# A nanobody against a Pseudoprevotella acyltransferase

A lysine, set between an isoleucine and a tyrosine on a strand near the C-terminus, marks the binding site on this acyltransferase from Pseudoprevotella muciniphila. The binder is a nanobody, numbered sequentially rather than by an antibody scheme. All structures and binding outcomes here are computed, not measured.

Target sequence: MRCRIDYSGGLEIGQGTHIAWGTYIITHTHGYDHNNAPEPCPLRIGKNVFIGAKVIITPNVATIGDNAMIGTGSVVTKDVPENAVVAGNPARIIKYRELS

Starting nanobody: QVQLVESGGGSVQAGGSLRLSCAASGVDISDYSMGWFRQAPGKQREFVAAIQKKSGKTYYADSVKGRFTITRDNAKNTMYLQMDSLKPEDTAVYYCNADKDDSGGYEDAYWGQGTQVTVSS

Folding the sequences together gives this model.
């Protein structure tokens, strides 16, 4: 697996969630001064989320809702609502999916 | 041949209302999840509202929630966007789309050509 997952600030991942290779998840920030102690930025990823390859999830993101989908190569800078499909840099909602 | 045609755009003063229509041909919209997007000059296209084909569940961008209402009339093969309490920042070209694939992929969607909405202060 070639993901870079920083879980030191807190990371929860729901059942059924898939994270494709090359994705970075960042759960800390140092602010603008590298001498500051790391500031945790916990992230909750819901159930049945699909995160494509080479995605970057920045520390600003607190939640990725159930059934969300993040397109390959996206830079996620905001919370992703449940059922949302997001893509791009910065990632934007491109549609909502309907399961079952 | 699938075609989506938006209408109902125009100029209105802030606080006013407009109702956009998206008339479809070549498809039955009951098979599609439908949405509205908008693009202001110099900005990227942004999501406005969506309505799901099966459940009819609706979604709204935070900036329009409580002011805009998406509906569909399958018998008329037309989707609508009721826009109330309009603000100058709602000024944009509004596009409708139709997306059949709900397997979770980024499948091709059909898009209309857009209708201009201008809200003056």
């Amino acid at each position: 697996m070639r993901c870079r997952i920083d879980y030191s600030g807190g990371l929860e991942i729901g059942q059924g969630t898939h994270i494709a290779w090359g994705t970075y998840i960042i759960t800390h920030t140092h602010g603008y001064d590298h001498n500051n102690a790391p500031e945790p930025c916990p992230l909750r990823i819901g159930k049945n989320v699909f995160i494509g390859a080479k995605v970057i999830i920045t520390p600003n993101v607190a939640t990725i809702g159930d059934n969300a989908m993040i397109g390959t190569g996206s830079v996620v800078t905001k919370d992703v609502p449940e059922n949302a499909v997001v893509a791009g840099n910065p990632a934007r909602i491109i549609k909502y999916r309907e399961l079952s | 041949q699938v075609q989506l045609v938006e209408s109902g755009g125009g100029s209105v003063q802030a606080g006013g209302s407009l109702r956009l229509s998206c008339a479809a041909s070549g498809v039955d919209i009951s098979d599609y999840s439908m949405g509205w997007f908008r693009q202001a000059p110099g900005k990227q296209r942004e999501f406005v509202a969506a309505i799901q084909k099966k459940s009819g569940k609706t979604y709204y961008a935070d900036s329009v929630k409580g002011r805009f209402t998406i509906t569909r009339d399958n018998a008329k093969n037309t989707m609508y966007l009721q826009m109330d309490s309009l603000k100058p920042e709602d000024t944009a070209v509004y596009y409708c789309n139709a997306d059949k694939d709900d397997s979770g992929g980024y499948e091709d969607a059909y898009w209309g050509q857009g209708t201009q909405v201008t809200v003056s202060s």

Framework residues F37, Q44 and F47 initially rest against target R92, I93, I94 and Y96. CDR2 mainly meets target E98, while CDR3 lies along target K95. Each mutant is built from, and compared with, the best design so far.

## 1. Y59→F, G105→M, E107→K

In CDR2, Y59 hydrogen-bonds to target N83 and lies against Y96. In CDR3, the G105 backbone bonds to target K95, and E107 has no stable partner. The mutant is predicted to impair binding severely. It cannot be placed reliably; losing the tyrosine hydroxyl may contribute.

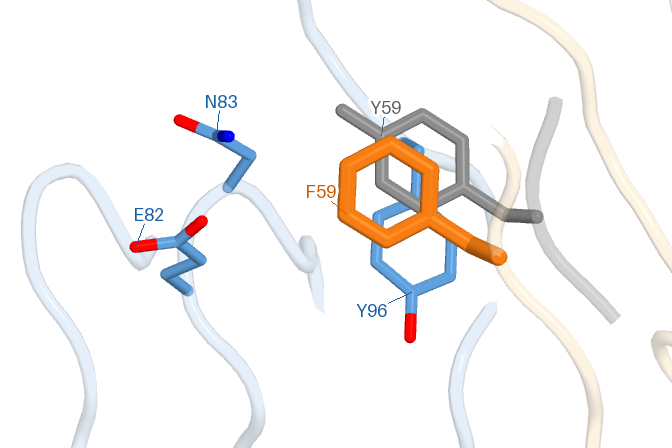
Y59→F near target E82, N83 and Y96, with the old side chain gray, the new one orange and the target blue. The close-ups each come from a single predicted structure, whose polar contacts are dashed; a bond that most other predictions lack is treated as absent in the text.

## 2. K54→L, S55→H

Both original CDR2 residues hydrogen-bond to target E98. The modelled interaction gets weaker. L54 keeps its backbone bond, but H55 only grazes target L99 and S100, suggesting that the small serine suits the glutamate better.

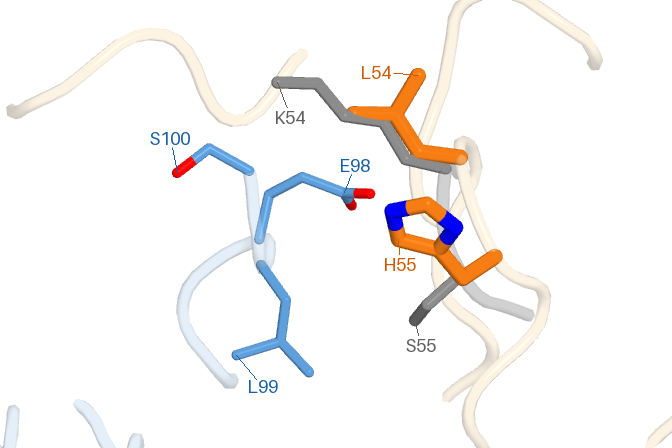
K54→L and S55→H beside target E98, L99 and S100.

## 3. Q52→R, K54→N, S103→D

Q52 and K54 in CDR2 lean on target E98, and S103 in CDR3 brushes target R97. The calculation strongly disfavors this mutant. No dependable pose emerges, so contacts cannot explain why.

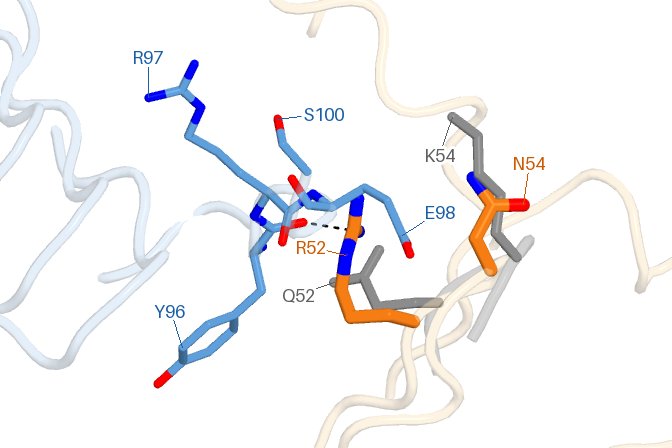
Q52→R and K54→N near target Y96, R97 and E98.

## 4. Q52→Y, Y59→V, Y106→D

Q52 touches target E98, and Y59 touches target N83 and Y96. Y106 in CDR3 covers target G71, V85, A87 and I94. These mutations are predicted to be highly deleterious. The pose is uncertain, but a charged aspartate probably suits that nonpolar patch poorly.

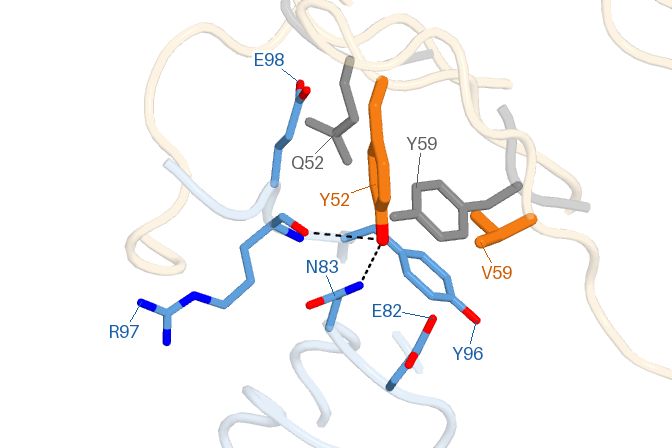
Q52→Y and Y59→V near target N83, Y96 and E98.

## 5. Y59→W, D99→S, G104→A

Y59 bonds to target N83. In CDR3, D99 forms a salt bridge with target K95, and G104 skims target M69 and R97. Predicted binding diminishes sharply, with no credible pose. Removing the partners of N83 and K95 may be responsible.

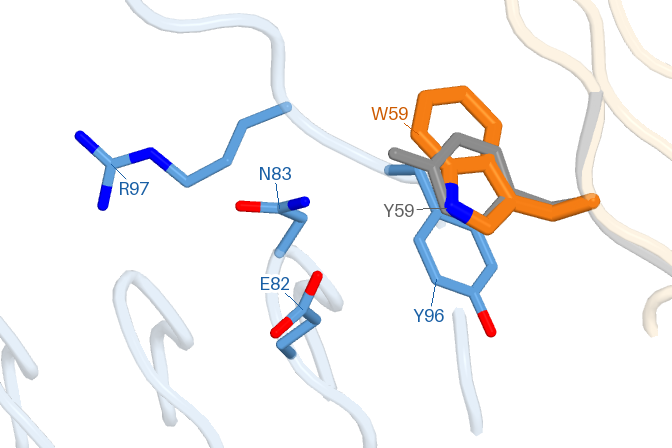
Y59→W overlaid on the earlier pose, near target N83 and Y96.

## 6. Q52→L, D101→S, G104→A

Q52 rests on target E98, the D101 backbone bonds to target K95, and G104 hardly reaches the target. The mutant is predicted to improve binding and becomes the best design so far. L52 adds contact with target Y96, A104 meets target M69, and S101 keeps the backbone bond. Nanobody S103 and Y106 gain bonds to target K95 and I94, respectively, while D102 no longer sits close to the like-charged target E98. Better nonpolar packing and less repulsion may both help.

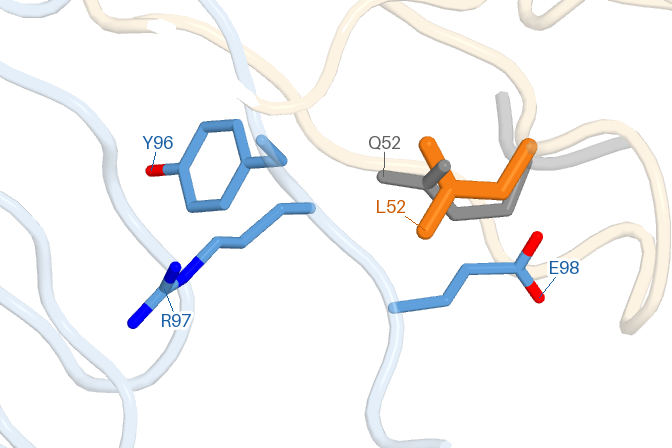
Q52→L beside target Y96, R97 and E98.

## 7. K57→R, S103→T

K57 in CDR2 now just brushes target N83, and the S103 backbone bonds to target K95. The pair is predicted to boost binding and is carried forward. R57 lies against target L99, and T103 retains the backbone bond. Nanobody S101 now reaches K95 with its side chain, and D102 pairs with target R97, so the gain may be partly indirect.

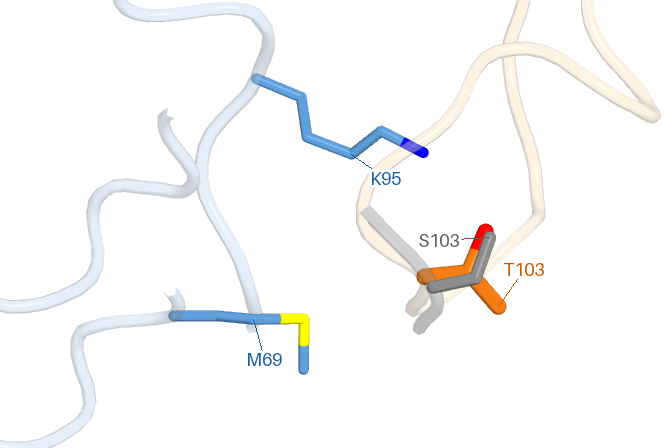
S103→T near target M69 and K95.

## 8. L52→H, K53→R

L52 sits against target Y96 and E98, which neighboring K53 scarcely touches. The modelled interaction gets much weaker. H52 bonds to the target backbone at Y96 and R97, and the R53 backbone bonds to E98. However, nanobody S55 loses its side-chain bond to E98 and R57 leaves target L99. The new bonds apparently do not compensate.

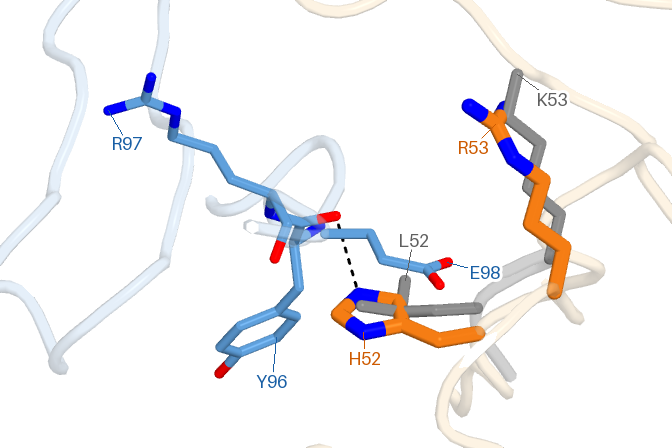
L52→H and K53→R beside target Y96, R97 and E98.

## 9. L52→F, D99→E, D102→E

L52 contacts target Y96 and E98, while D99 and D102 pair with target K95 and R97. This combination is heavily disfavored by the calculation and yields no reliable pose. The charges are preserved, so side-chain size may matter.

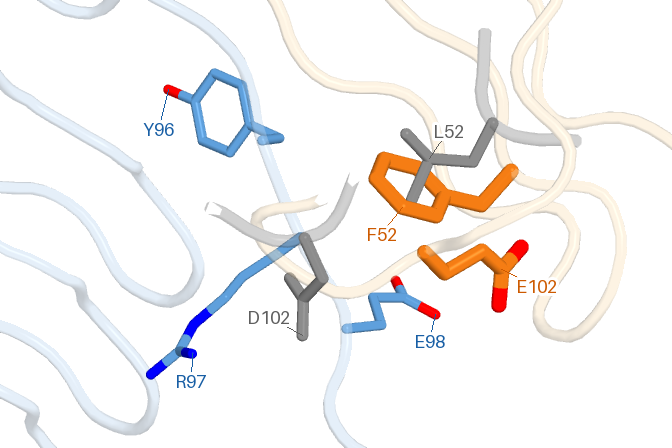
L52→F and D102→E near target Y96, R97 and E98.

## 10. D102→W, G105→T, Y106→I

D102 pairs with target R97, G105 bonds to target K95, and Y106 both touches target I94 and bonds to its backbone. The mutant is predicted to diminish binding. T105 keeps the backbone bond and I106 still meets I94, but W102 merely grazes target M69. The missing salt bridge is a plausible cost.

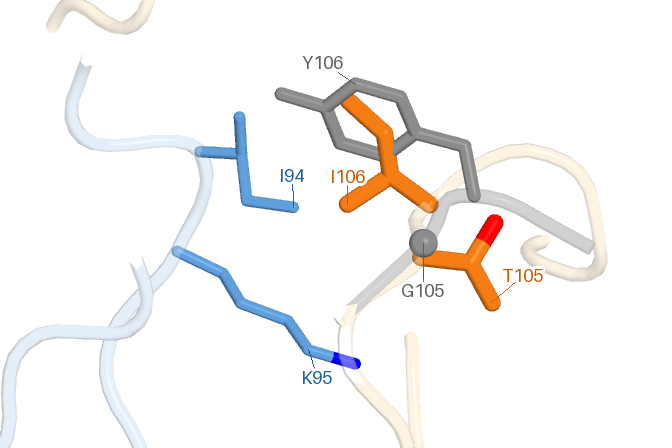
G105→T and Y106→I beside target I94 and K95.

## 11. L52→R, S101→G

L52 leans on target Y96 and E98, and S101 hydrogen-bonds to target K95. The predicted effect is strongly deleterious, leaving no trustworthy pose. Arginine may fit poorly beside Y96, and glycine has no hydroxyl to offer K95.

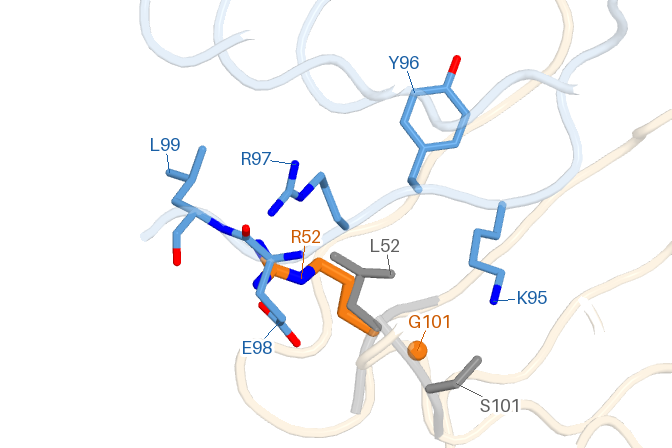
L52→R and S101→G overlaid on the earlier pose, near target K95, Y96 and E98.

## 12. D99→S, A104→S, Y106→M

The original residues contact target K95, M69 and I94, respectively. The calculation disfavors the mutant. S99 barely reaches K95, S104 and M106 find no stable partners, and nanobody D102 loses target R97. CDR3 appears to loosen as a whole.

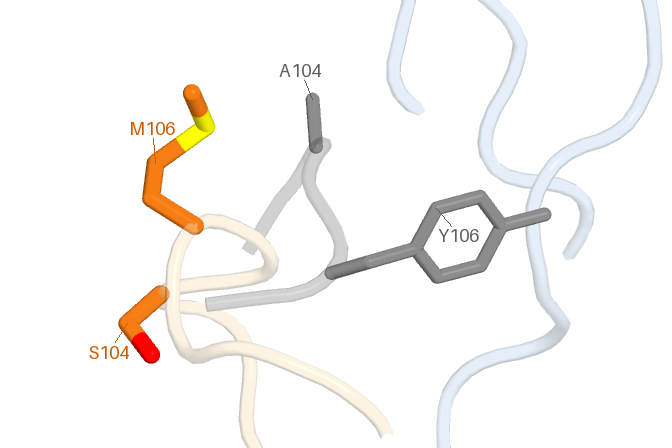
A104→S and Y106→M, with the old binder overlaid on the new pose and no target residue close enough to draw.

## 13. G105→S, Y106→F, E107→K

G105 bonds through its backbone to target K95, Y106 packs against and bonds to target I94, and E107 has no lasting contact. The mutations are predicted to be beneficial, and all are kept. S105 preserves the backbone bond, F106 stays on I94 without a hydrogen bond, and K107 remains free. These contacts do not explain the gain.

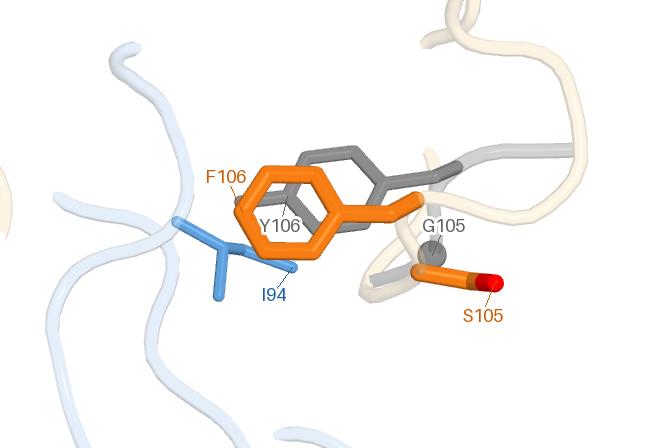
G105→S and Y106→F beside target I94.

## 14. S101→D, F106→P

S101 bonds to target K95, and F106 rests on target I94. This pair is predicted to impair binding. D101 bonds to K95 only through its backbone, P106 loses I94, and nanobody D102 and S105 lose their bonds. Proline may distort the loop as well as removing the ring's packing.

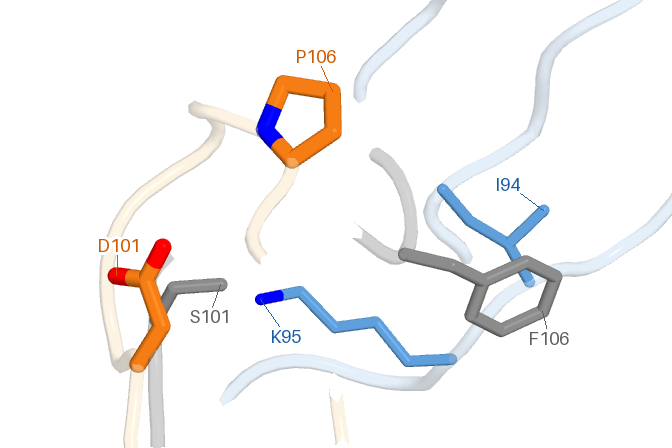
S101→D and F106→P near target I94 and K95.

## 15. S101→T, D102→N, S105→R

S101 and S105 bond to target K95, while D102 pairs with target R97. The modelled interaction weakens greatly. T101 still bonds to K95, but N102 touches R97 without a salt bridge, and R105 only skims target I94 and K95. Removing an acid and adding a base probably suits this positive stretch badly.

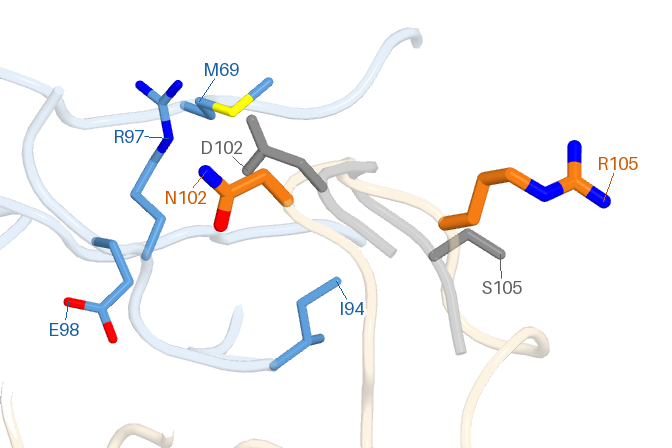
D102→N and S105→R near target M69, I94 and R97.

## 16. L52→W, D102→G, S105→R

L52 contacts target Y96 and E98, D102 pairs with target R97, and S105 bonds to target K95. Binding is predicted to diminish drastically. The pose is unresolved, though added bulk and the same charge shift as in mutant 15 are possible causes.

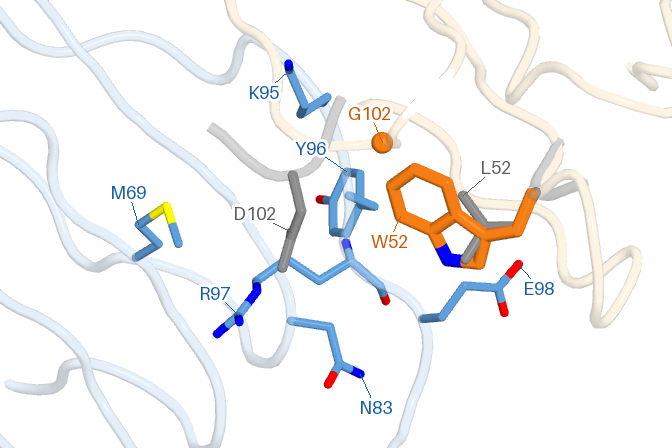
L52→W and D102→G overlaid on the earlier pose, near target Y96, R97 and E98.

## 17. L52→S, K54→W, F106→L

L52 touches target Y96 and E98, K54 bonds to E98, and F106 lies on target I94. The mutant is predicted to be deleterious. L106 keeps I94, but S52 loses Y96, and W54 and S55 no longer bond to E98. The loss seems to center on CDR2.

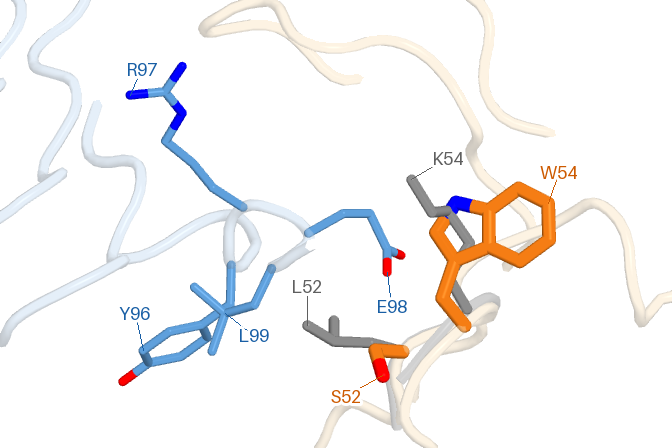
L52→S and K54→W near target Y96, E98 and L99.

## What the predictions favor

Mutant 13 is the best design overall, carrying Q52→L, K57→R, D101→S, S103→T, G104→A, G105→S, Y106→F and E107→K. Its predicted binding is far better than the start's, with moderate confidence in the modelled interface.

Final nanobody: QVQLVESGGGSVQAGGSLRLSCAASGVDISDYSMGWFRQAPGKQREFVAAILKKSGRTYYADSVKGRFTITRDNAKNTMYLQMDSLKPEDTAVYYCNADKSDTASFKDAYWGQGTQVTVSS

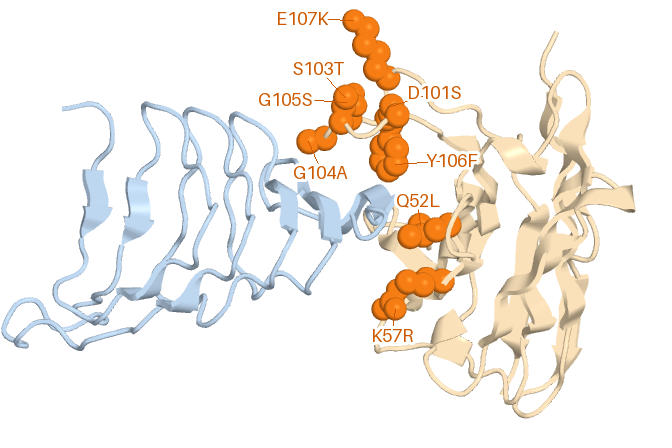
The final complex, with the target pale blue, the nanobody pale orange and the mutated side chains as orange spheres.

Mutations always come in groups, so individual preferences are inferences. For target K95 and R97, the predictions favor aspartates at nanobody 99 and 102, a serine at 101, and small residues at 103 and 105 whose backbones reach K95. Target E98 takes hydrogen bonds from CDR2 residues 53 to 55, including the S55 hydroxyl.

Packing surrounds these polar contacts: nanobody L52, Y59 and F47 meet target Y96, F37 and F106 meet target I94, A104 meets target M69, and R57 meets target L99. The calculations argue against replacing Y59 or either aspartate, exchanging L52 for an aromatic, charged or small polar residue, putting a long side chain at 105, and giving up the aromatic ring at 106.